# Antibody Fv design against a Bacilli DNA topoisomerase type IA zinc finger domain-containing protein

Target sequence: MIGTCPKCQHHIVDKGEFLGCDNYPECKFTLPKKWSGKTIPKKNIQELLEKGTTSEIKGFKSKKGKNFNAKLKIVENRVTFDFDK

Starting Fv, numbered sequentially along each chain: VH: EVQLVESGGGVVQPGRSLRLSCAASGFRFDLFYMHWVRQAPGKGLEWVAVISADGSKKYYADSVKGRFTISRDNSKSTLYLQMNNLRAEDTAVYYCARDLNVDDGNSDVPSVAFKYWGQGTLVTVSS VL: QSVLTQPPSVSAAPGQKVTISCSGSSSNIGSQDVSWYQQLPGTAPKLLIYDNDERLSGIPDRFSGSKSGTSATLGITGLQTGDEADYYCGTVDVDLDEVVFGGGTKLTVL

Predicted starting complex, target first:
């Protein structure tokens, strides 16, 4: 069990290729294991599930290969970069 | 038990249209980028098009842009390729292929790691 | 507009090893992950290597991948007659927003 589903309060579990709600198919909520090619640490997955946003994650790569750091957030069941403070 | 099964190929005259389908089973179809890749007889692989999991993003090879339309129906777990104004150089086996990774919702260019492929459907464009 | 260059053919005897190169540019291999595919005659391509050097589950460890700069390499050791196939590299070109493949390399096992 990874954490609590923010949509239906059931459990988020590892489905192999993704993280998904164990109330599937009634709840179709999922999270990716990778964001922009980077595996998201379990701590940050738990932050996303609990708070909807993460602390800063180091070591993302831009399209041109430059390193940068950023936070992530969930918006409408999707992960995106969080630029807010 | 992942399966991808293409259909809709056949022999057509130049200028005509065909619609290809790819029936998917054994995985959460609505979570993955899906691709069409073609291979002319005796030639190499040529990527054709990709569509995002929710259908909102579509990219095409220059050779087919404006003539082909990729689409999907997630309720039927089916991928489509509408091919209009067909030309002799479109003669190929057309494969549907699934990306290795789940679509993460980022607008970055999709991965090229195609873990699953169908067996292909032949399109022959001849006069 | 990427062009991935592979040798058109390579050959070696059973038990030997070969390498297959794939040359690109900074907009593709130089910044993006490379995959390798095997295509046996009359069949669909089969993914061997992804993320430059990761073997797909079930692929023997005599297949290996590597990447340096704008070039990628597939290595095959302990050649078997069943390895006779076409091999393709593939990646994304971020300037074109396209998936690109190499022209393919025909491996003959003599």
């Amino acid at each position: 069990m990874i954490g609590t589903c923010p949509k239906c309060q059931h459990h988020i579990v590892d489905k192999g290729e993704f993280l998904g709600c164990d109330n599937y198919p009634e709840c179709k909520f999922t999270l990716p294991k990778k964001w922009s090619g980077k595996t998201i640490p379990k701590k940050n997955i738990q932050e996303l599930l609990e708070k909807g946003t993460t602390s800063e994650i180091k070591g993302f790569k831009s399209k041109k290969g430059k390193n940068f750091n950023a936070k992530l957030k969930i918006v409408e069941n999707r992960v995106t970069f969080d630029f807010d403070k | 038990e992942v399966q991808l099964v293409e259909s809709g190929g056949g022999v057509v005259q130049p200028g005509r249209s065909l619609r290809l389908s790819c029936a998917a089973s054994g995985f959460r179809f609505d979570l993955f980028y899906m691709h069409w890749v073609r291979q002319a007889p005796g030639k190499g692989l040529e990527w054709v098009a990709v569509i995002s999991a929710d259908g909102s993003k579509k990219y095409y090879a220059d050779s087919v842009k404006g003539r082909f339309t990729i689409s999907r129906d997630n309720s039927k777990s089916t991928l489509y390729l509408q091919m209009n104004n067909l030309r002799a150089e479109d003669t190929a086996v057309y494969y549907c292929a699934r990306d290795l990774n789940v679509d993460d919702g980022n607008s970055d260019v999709p991965s090229v790691a195609f873990k699953y492929w169908g067996q292909g459907t032949l399109v022959t464009v001849s006069s | 507009q990427s062009v991935l260059t592979q040798p058109p053919s390579v050959s070696a005897a059973p038990g030997q090893k070969v390498t297959i190169s794939c040359s690109g540019s900074s907009s593709n291999i130089g910044s993006q992950d490379v995959s390798w595919y095997q295509q046996l005659p009359g069949t669909a391509p089969k993914l061997l290597i992804y993320d430059n050097d990761e073997r797909l589950s079930g692929i023997p460890d005599r297949f290996s991948g590597s990447k340096s700069g704008t070039s990628a390499t597939l290595g095959i050791t302990g050649l078997q007659t069943g390895d006779e196939a076409d091999y393709y590299c593939g990646t994304v070109d971020v300037d074109l927003d396209e998936v690109v493949f190499g022209g393919g390399t025909k491996l003959t096992v003599l």

None of these binders was made or assayed, so all structures and binding effects are predictions.

## CDR-L1, CDR-H1 and the CDR-H3 flanks

The first candidate carried light-chain S31V, in CDR-L1, where the serine had no stable target contact. The predicted call was enhanced binding, and it became the current lead. Val31 lay against target Lys64, probably giving the hydrocarbon stretch of that lysine a nonpolar partner.

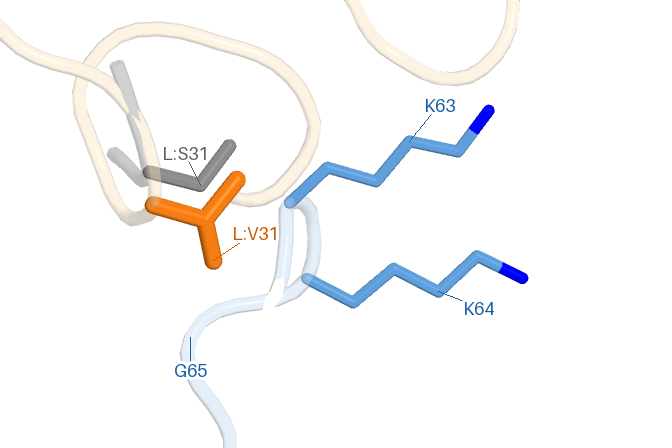
Light-chain S31V near target Lys63, Lys64 and Gly65, with the old side chain gray, the new one orange and the target's residues blue. In every panel, a dashed line is a polar contact in that particular model; the discussion ignores those that don't recur across predictions.

Heavy-chain L31N/Y116F changed a CDR-H1 leucine resting on target Phe18 and Thr30, and a CDR-H3 tyrosine grazing target Glu17. With these edits made, the binder was predicted to bind far worse, and both were dropped. No reliable binding geometry emerged. A polar amide may have suited Phe18 poorly, but the edits could not be separated.

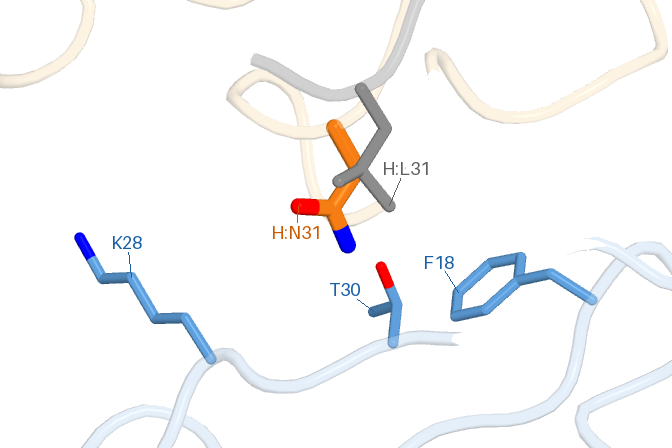
Heavy-chain L31N near target Phe18, Lys28 and Thr30.

Next came heavy-chain D30E/V109A with light-chain V99T. Of the old residues, only Val109, in CDR-H3, engaged the target, at Lys63. The annotation was better predicted binding, and all three edits entered the current lead. Ala109 only brushed target Lys63, while Glu30 and Thr99 formed no lasting contacts, so the contacts did not explain the gain.

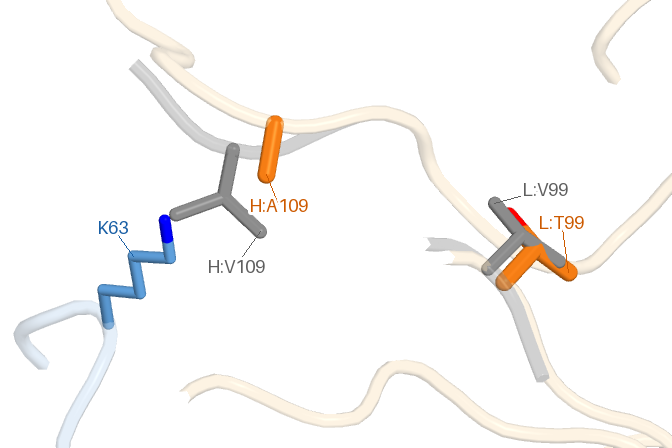
Heavy-chain V109A and light-chain V99T, shown with target Lys63.

Heavy-chain L100G/Y116L was combined with light-chain D97S. Leu100 and Tyr116 had skimmed target Glu17, and Asp97, in CDR-L3, had formed a salt bridge with target Lys63. The predicted call was sharply reduced binding, and the current lead stood. Both heavy-chain positions lost touch with the target, and Ser97 scarcely reached the lysine. The missing charge pair was a plausible cause, as was a glycine loosening CDR-H3.

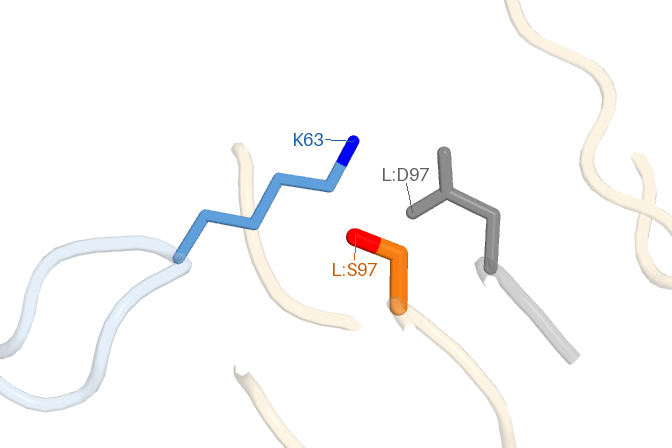
Light-chain D97S beside target Lys63.

Heavy-chain F32W/Y33G altered neighbors in CDR-H1: Phe32 had leaned on target Glu17, while Tyr33 had no regular partner on the target. With this pair, the binder was expected to bind better, and it became the current lead. Trp32 spanned target Glu17 and Phe18, Gly33 stayed out of contact, and heavy-chain Val102 lost a contact with target Pro32. The larger ring may have covered Phe18 more fully, though removing the tyrosine could also have helped.

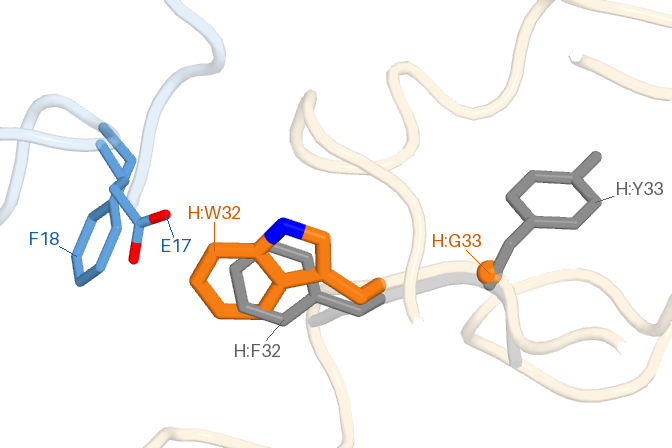
Heavy-chain F32W/Y33G with target Glu17 and Phe18.

## CDR-H3 and the surface around target Trp35

Heavy-chain L31I/D104T came with light-chain V31D. Leu31 had covered target Phe18 and Thr30, and Val31 had met target Lys64. Asp104, in CDR-H3, had sat against target Pro32 and Trp35 and hydrogen-bonded to the Ser36 backbone. The annotation was much weaker predicted binding, and nothing was kept.

Ile31 held only Phe18, Thr104 lost the hydrogen bond, and light-chain Asp31 exchanged Lys64 for a backbone-mediated hydrogen bond with target Lys61. Elsewhere, CDR-H3 gained contacts with target Pro32, Lys34 and Lys63, but heavy-chain Asn106 left Trp35 and light-chain Val94 left Lys63. The gains apparently did not offset the losses.

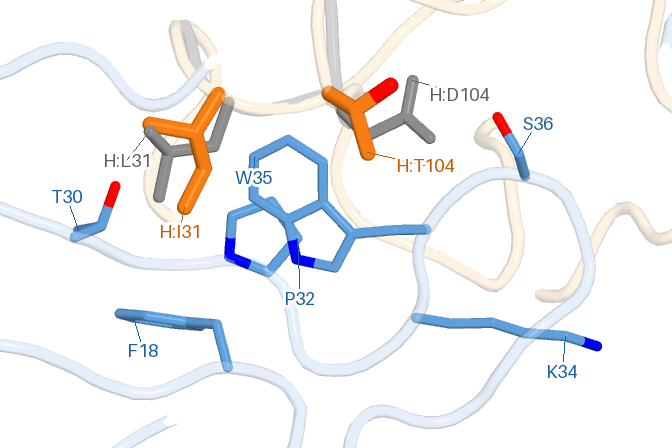
Heavy-chain L31I/D104T among target Phe18, Thr30, Pro32, Trp35 and Ser36.

Heavy-chain D104F changed only that aspartate, with its contacts to target Pro32, Trp35 and Ser36. The predicted call was reduced binding, so Asp104 stayed. The phenylalanine spread across target Thr30, Leu31, Pro32 and Trp35, and made a backbone-mediated hydrogen bond with Arg78. However, the Ser36 bond disappeared and heavy-chain Asn106 lost target Phe81. A small hydrogen-bond acceptor seemed more useful here than broader nonpolar coverage.

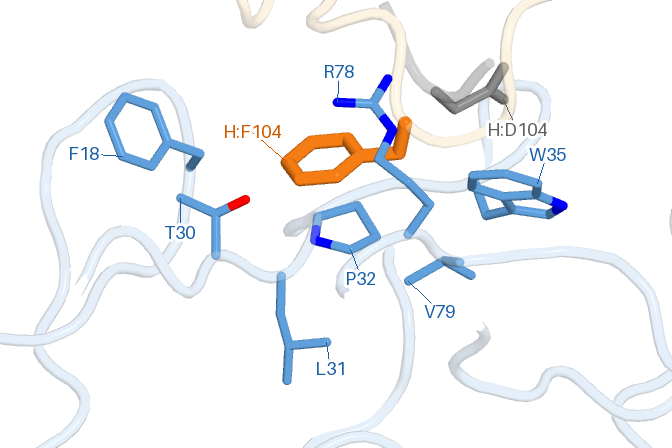
Heavy-chain D104F with target Thr30, Leu31, Pro32, Trp35 and Arg78.

Heavy-chain W32F/N106F with light-chain V31S reversed two earlier edits and replaced a CDR-H3 asparagine lying against target Trp35 and Phe81. Trp32 had touched target Glu17 and Phe18, and Val31 target Lys64. So edited, the binder was predicted to bind worse, and the current lead was retained. Phe106 met the same rings, but Phe32 lost Phe18, Ser31 only grazed target Lys64 and Gly65, and light-chain Val94 lost target Lys63. The reversions could have accounted for the decline, leaving Phe106's own effect uncertain.

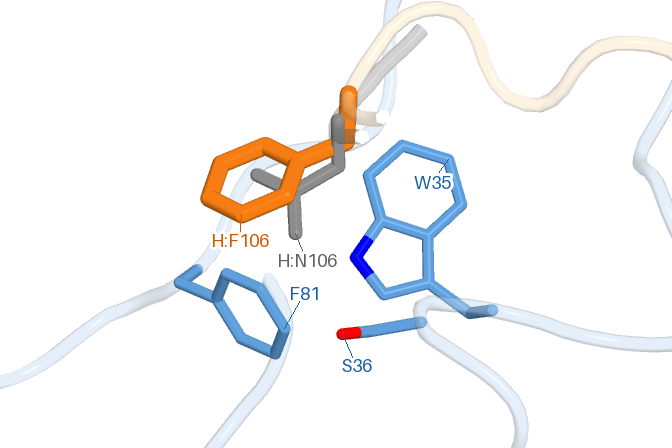
Heavy-chain N106F near target Trp35, Ser36 and Phe81.

## Around target Glu17 and Phe18, and along the light-chain edge

Heavy-chain K115H replaced a CDR-H3 lysine that had formed a salt bridge with target Glu17. The annotation was essentially unchanged predicted binding, and the edit was not adopted. His115 had no persistent target contact. The bridge therefore appeared dispensable, perhaps because heavy-chain Arg98 also paired with Glu17.

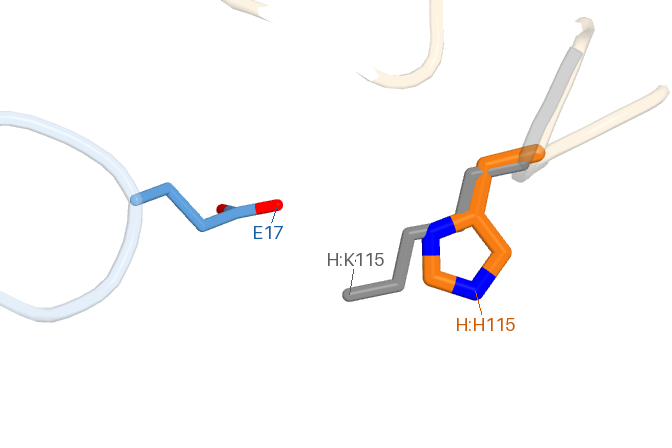
Heavy-chain K115H with target Glu17.

Heavy-chain R28Y was paired with light-chain Q32W. Arg28, in CDR-H1, had lain along target Tyr24 and hydrogen-bonded to the Lys28 backbone; Gln32, in CDR-L1, had bonded to the target Lys63 backbone. The predicted call was greatly reduced binding, and both edits were discarded.

Tyr28 contacted target Phe18 and Tyr24, and light-chain Trp32 contacted target Lys61 and Gly65, but neither kept its hydrogen bond. Heavy-chain Trp32 lost Phe18, and light-chain Val31 and Val94 lost their packing on Lys64 and Lys63, respectively. Despite some new contacts nearby, the bulky rings seemed to disturb the fit on both sides.

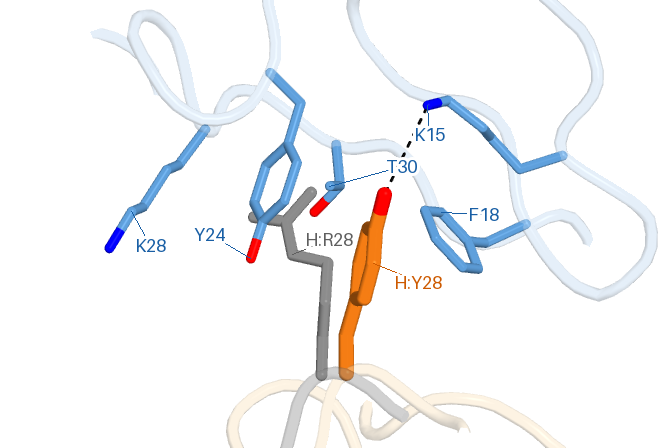
Heavy-chain R28Y near target Phe18, Tyr24 and Lys28.

Heavy-chain L31T/N106L changed the leucine on target Phe18 and Thr30 and the asparagine on target Trp35 and Phe81. With both made, the binder was expected to bind far worse, and neither was carried forward. Leu106 kept its partners and added target Thr80, while Thr31 left Phe18 and hardly reached Thr30. Heavy-chain Val102 regained target Pro32, but Arg28 lost its hydrogen bond. As with asparagine and isoleucine, the result suggested that position 31 needed leucine's particular shape, although each replacement had companions.

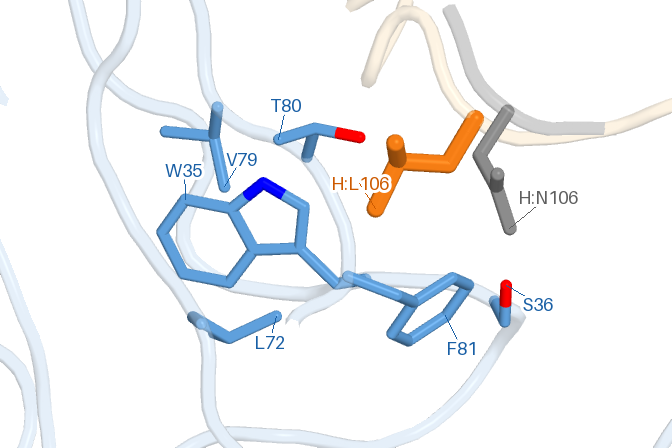
Heavy-chain N106L with target Trp35, Thr80 and Phe81.

Heavy-chain N101T/V102F edited CDR-H3, where Asn101 had brushed target Lys34 and Val102 had rested on target Phe18. The annotation was weaker predicted binding, leaving the current lead in place. Thr101 fell out of contact, and Phe102 extended across target Phe18, Thr30 and Pro32. Heavy-chain Asp104 lost Pro32 and its Ser36 bond, and Asn106 lost Phe81, suggesting that the ring had crowded the rest of the loop.

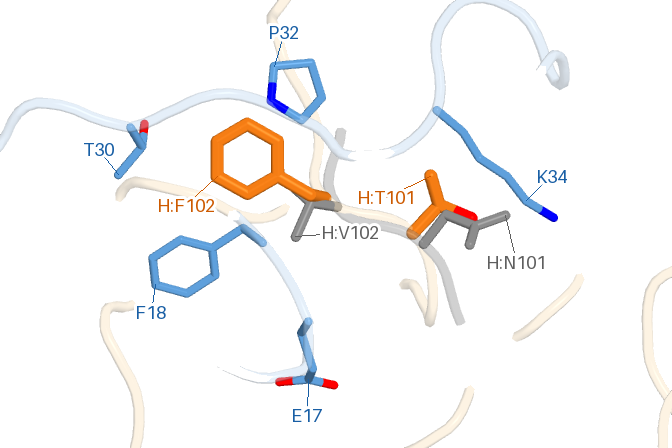
Heavy-chain N101T/V102F near target Phe18, Thr30, Pro32 and Lys34.

Heavy-chain D108Q with light-chain V31I replaced a CDR-H3 aspartate at the fringe of target Lys63 and the valine against target Lys64. The predicted call was no real change in binding, and the edits were set aside. Gln108 remained marginal and Ile31 preserved the Lys64 contact, consistent with either branched nonpolar side chain serving there.

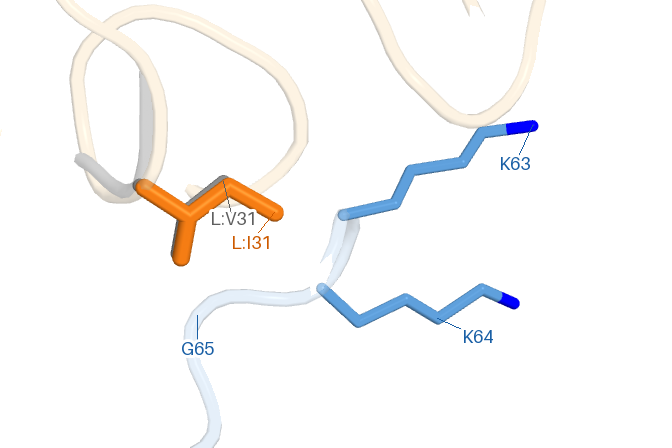
Light-chain V31I beside target Lys63, Lys64 and Gly65.

## The base of CDR-H3 and the light chain at target Lys63

Heavy-chain R98Y/D104L came with light-chain V94E. Arg98, at the base of CDR-H3, had formed a salt bridge with target Glu17, and Asp104 had engaged target Pro32, Trp35 and Ser36. Val94, in CDR-L3, had nestled against target Lys63 and Lys64. With this set, the binder was predicted to bind much worse, and it was rejected.

Tyr98 made no stable contact, Leu104 moved onto target Thr30, Leu31 and Pro32 without Trp35 or Ser36, and heavy-chain Asn106 lost Phe81. Glu94 kept both lysines and bonded to the Lys64 backbone, while heavy-chain Tyr116 bonded to Glu17. These additions probably could not compensate for the lost polar anchors.

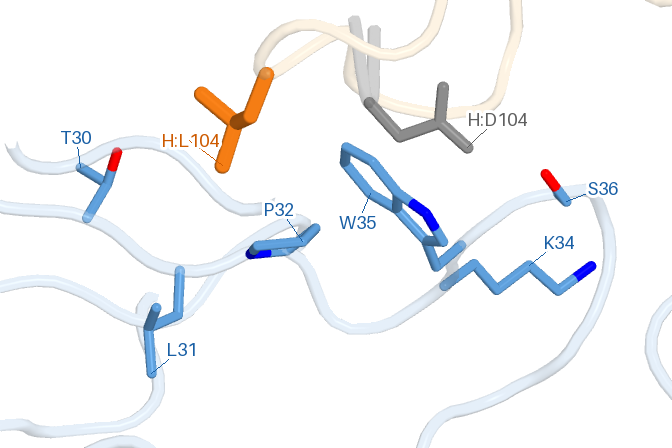
Heavy-chain D104L with target Thr30, Leu31, Pro32, Trp35 and Ser36.

Heavy-chain R98Y, again replacing the partner of target Glu17, was then joined to light-chain D33K, at a CDR-L1 position without a lasting contact. The annotation was far poorer predicted binding, and the current lead held. Tyr98 was disengaged and Lys33 just reached target Gly37. Heavy-chain Val102 picked up target Pro32, but Lys115 lost its bridge and light-chain Val31 left Lys64. Glu17 was left without a charge partner, and added positive charge may also have suited this lysine-rich surface poorly.

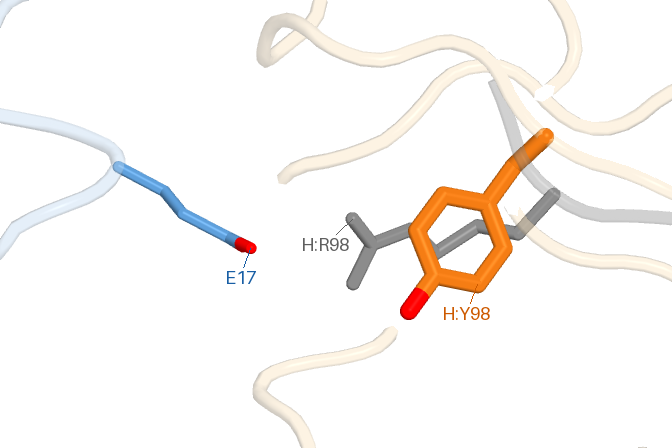
Heavy-chain R98Y with target Glu17.

Heavy-chain R98Q with light-chain V94Y changed the arginine paired with target Glu17 and the valine on target Lys63 and Lys64. The predicted call was reduced binding, so neither was kept. Tyr94 retained both lysines, whereas Gln98 had no steady partner. The lost salt bridge, common to every Arg98 replacement, was the likelier cause.

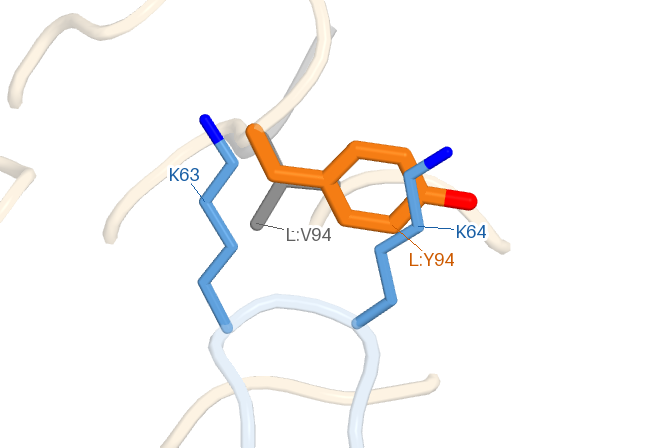
Light-chain V94Y against target Lys63 and Lys64.

Light-chain D33R/V94L altered the noncontacting aspartate and the valine against target Lys63 and Lys64. With these edits made, the binder was expected to bind far worse, and both were dropped. The Fv shifted on the target: Arg33 found no stable partner, Leu94 held only Lys64, and light-chain Asp97 lost its bridge to Lys63. Charge reversal, as with D33K, may have repelled the target's lysines, though leucine's shape could also have contributed.

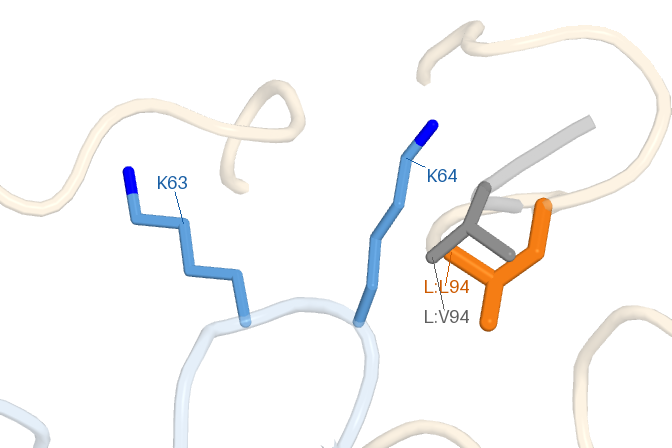
Light-chain V94L near target Lys63 and Lys64.

## The assembled interface

The best design carried heavy-chain D30E/F32W/Y33G/V109A and light-chain S31V/V99T. It was predicted to bind far better than the starting Fv, with a confidently modelled interface.

Final sequence: VH: EVQLVESGGGVVQPGRSLRLSCAASGFRFELWGMHWVRQAPGKGLEWVAVISADGSKKYYADSVKGRFTISRDNSKSTLYLQMNNLRAEDTAVYYCARDLNVDDGNSDAPSVAFKYWGQGTLVTVSS VL: QSVLTQPPSVSAAPGQKVTISCSGSSSNIGVQDVSWYQQLPGTAPKLLIYDNDERLSGIPDRFSGSKSGTSATLGITGLQTGDEADYYCGTVDVDLDETVFGGGTKLTVL

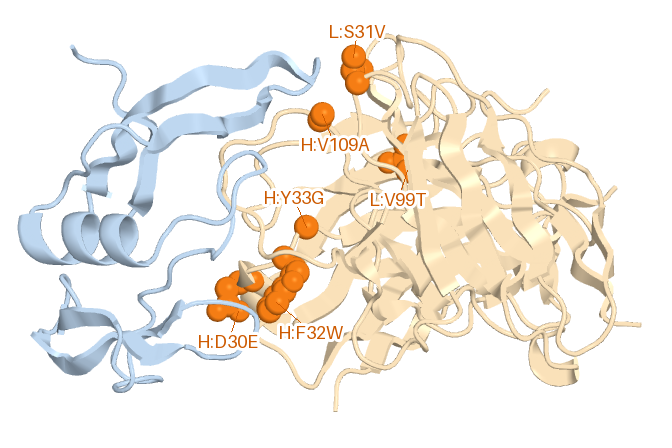
The whole final complex, with the target pale blue, the binder pale orange and side chains differing from the start as orange spheres.

## What this target wants from a binder

Around target Phe18, the predictions favored closely fitted nonpolar side chains: heavy-chain Leu31, Val102 and Trp32, the last introduced alongside Gly33. They favored a positive partner for target Glu17, with heavy-chain Arg98 apparently mattering more than Lys115. Heavy-chain Arg28 and Asp104 supplied hydrogen bonds to the target backbone at Lys28 and Ser36, and Asn106 rested on target Trp35 and Phe81.

For the target's lysines, the predictions favored a light chain combining compact nonpolar groups with polar partners. That meant valine or isoleucine at 31, Val94 against Lys63 and Lys64, Gln32 on the Lys63 backbone, and Asp97 paired with Lys63. Asp51 paired with target Lys34 but was never varied.

The predictions disfavored trading backbone hydrogen bonds for bulk, enlarging heavy-chain position 102, and putting positive charge at light-chain position 33. Most of these preferences rested on combined edits; only the predicted benefit of light-chain S31V, the cost of heavy-chain D104F and the neutrality of heavy-chain K115H were seen in isolation.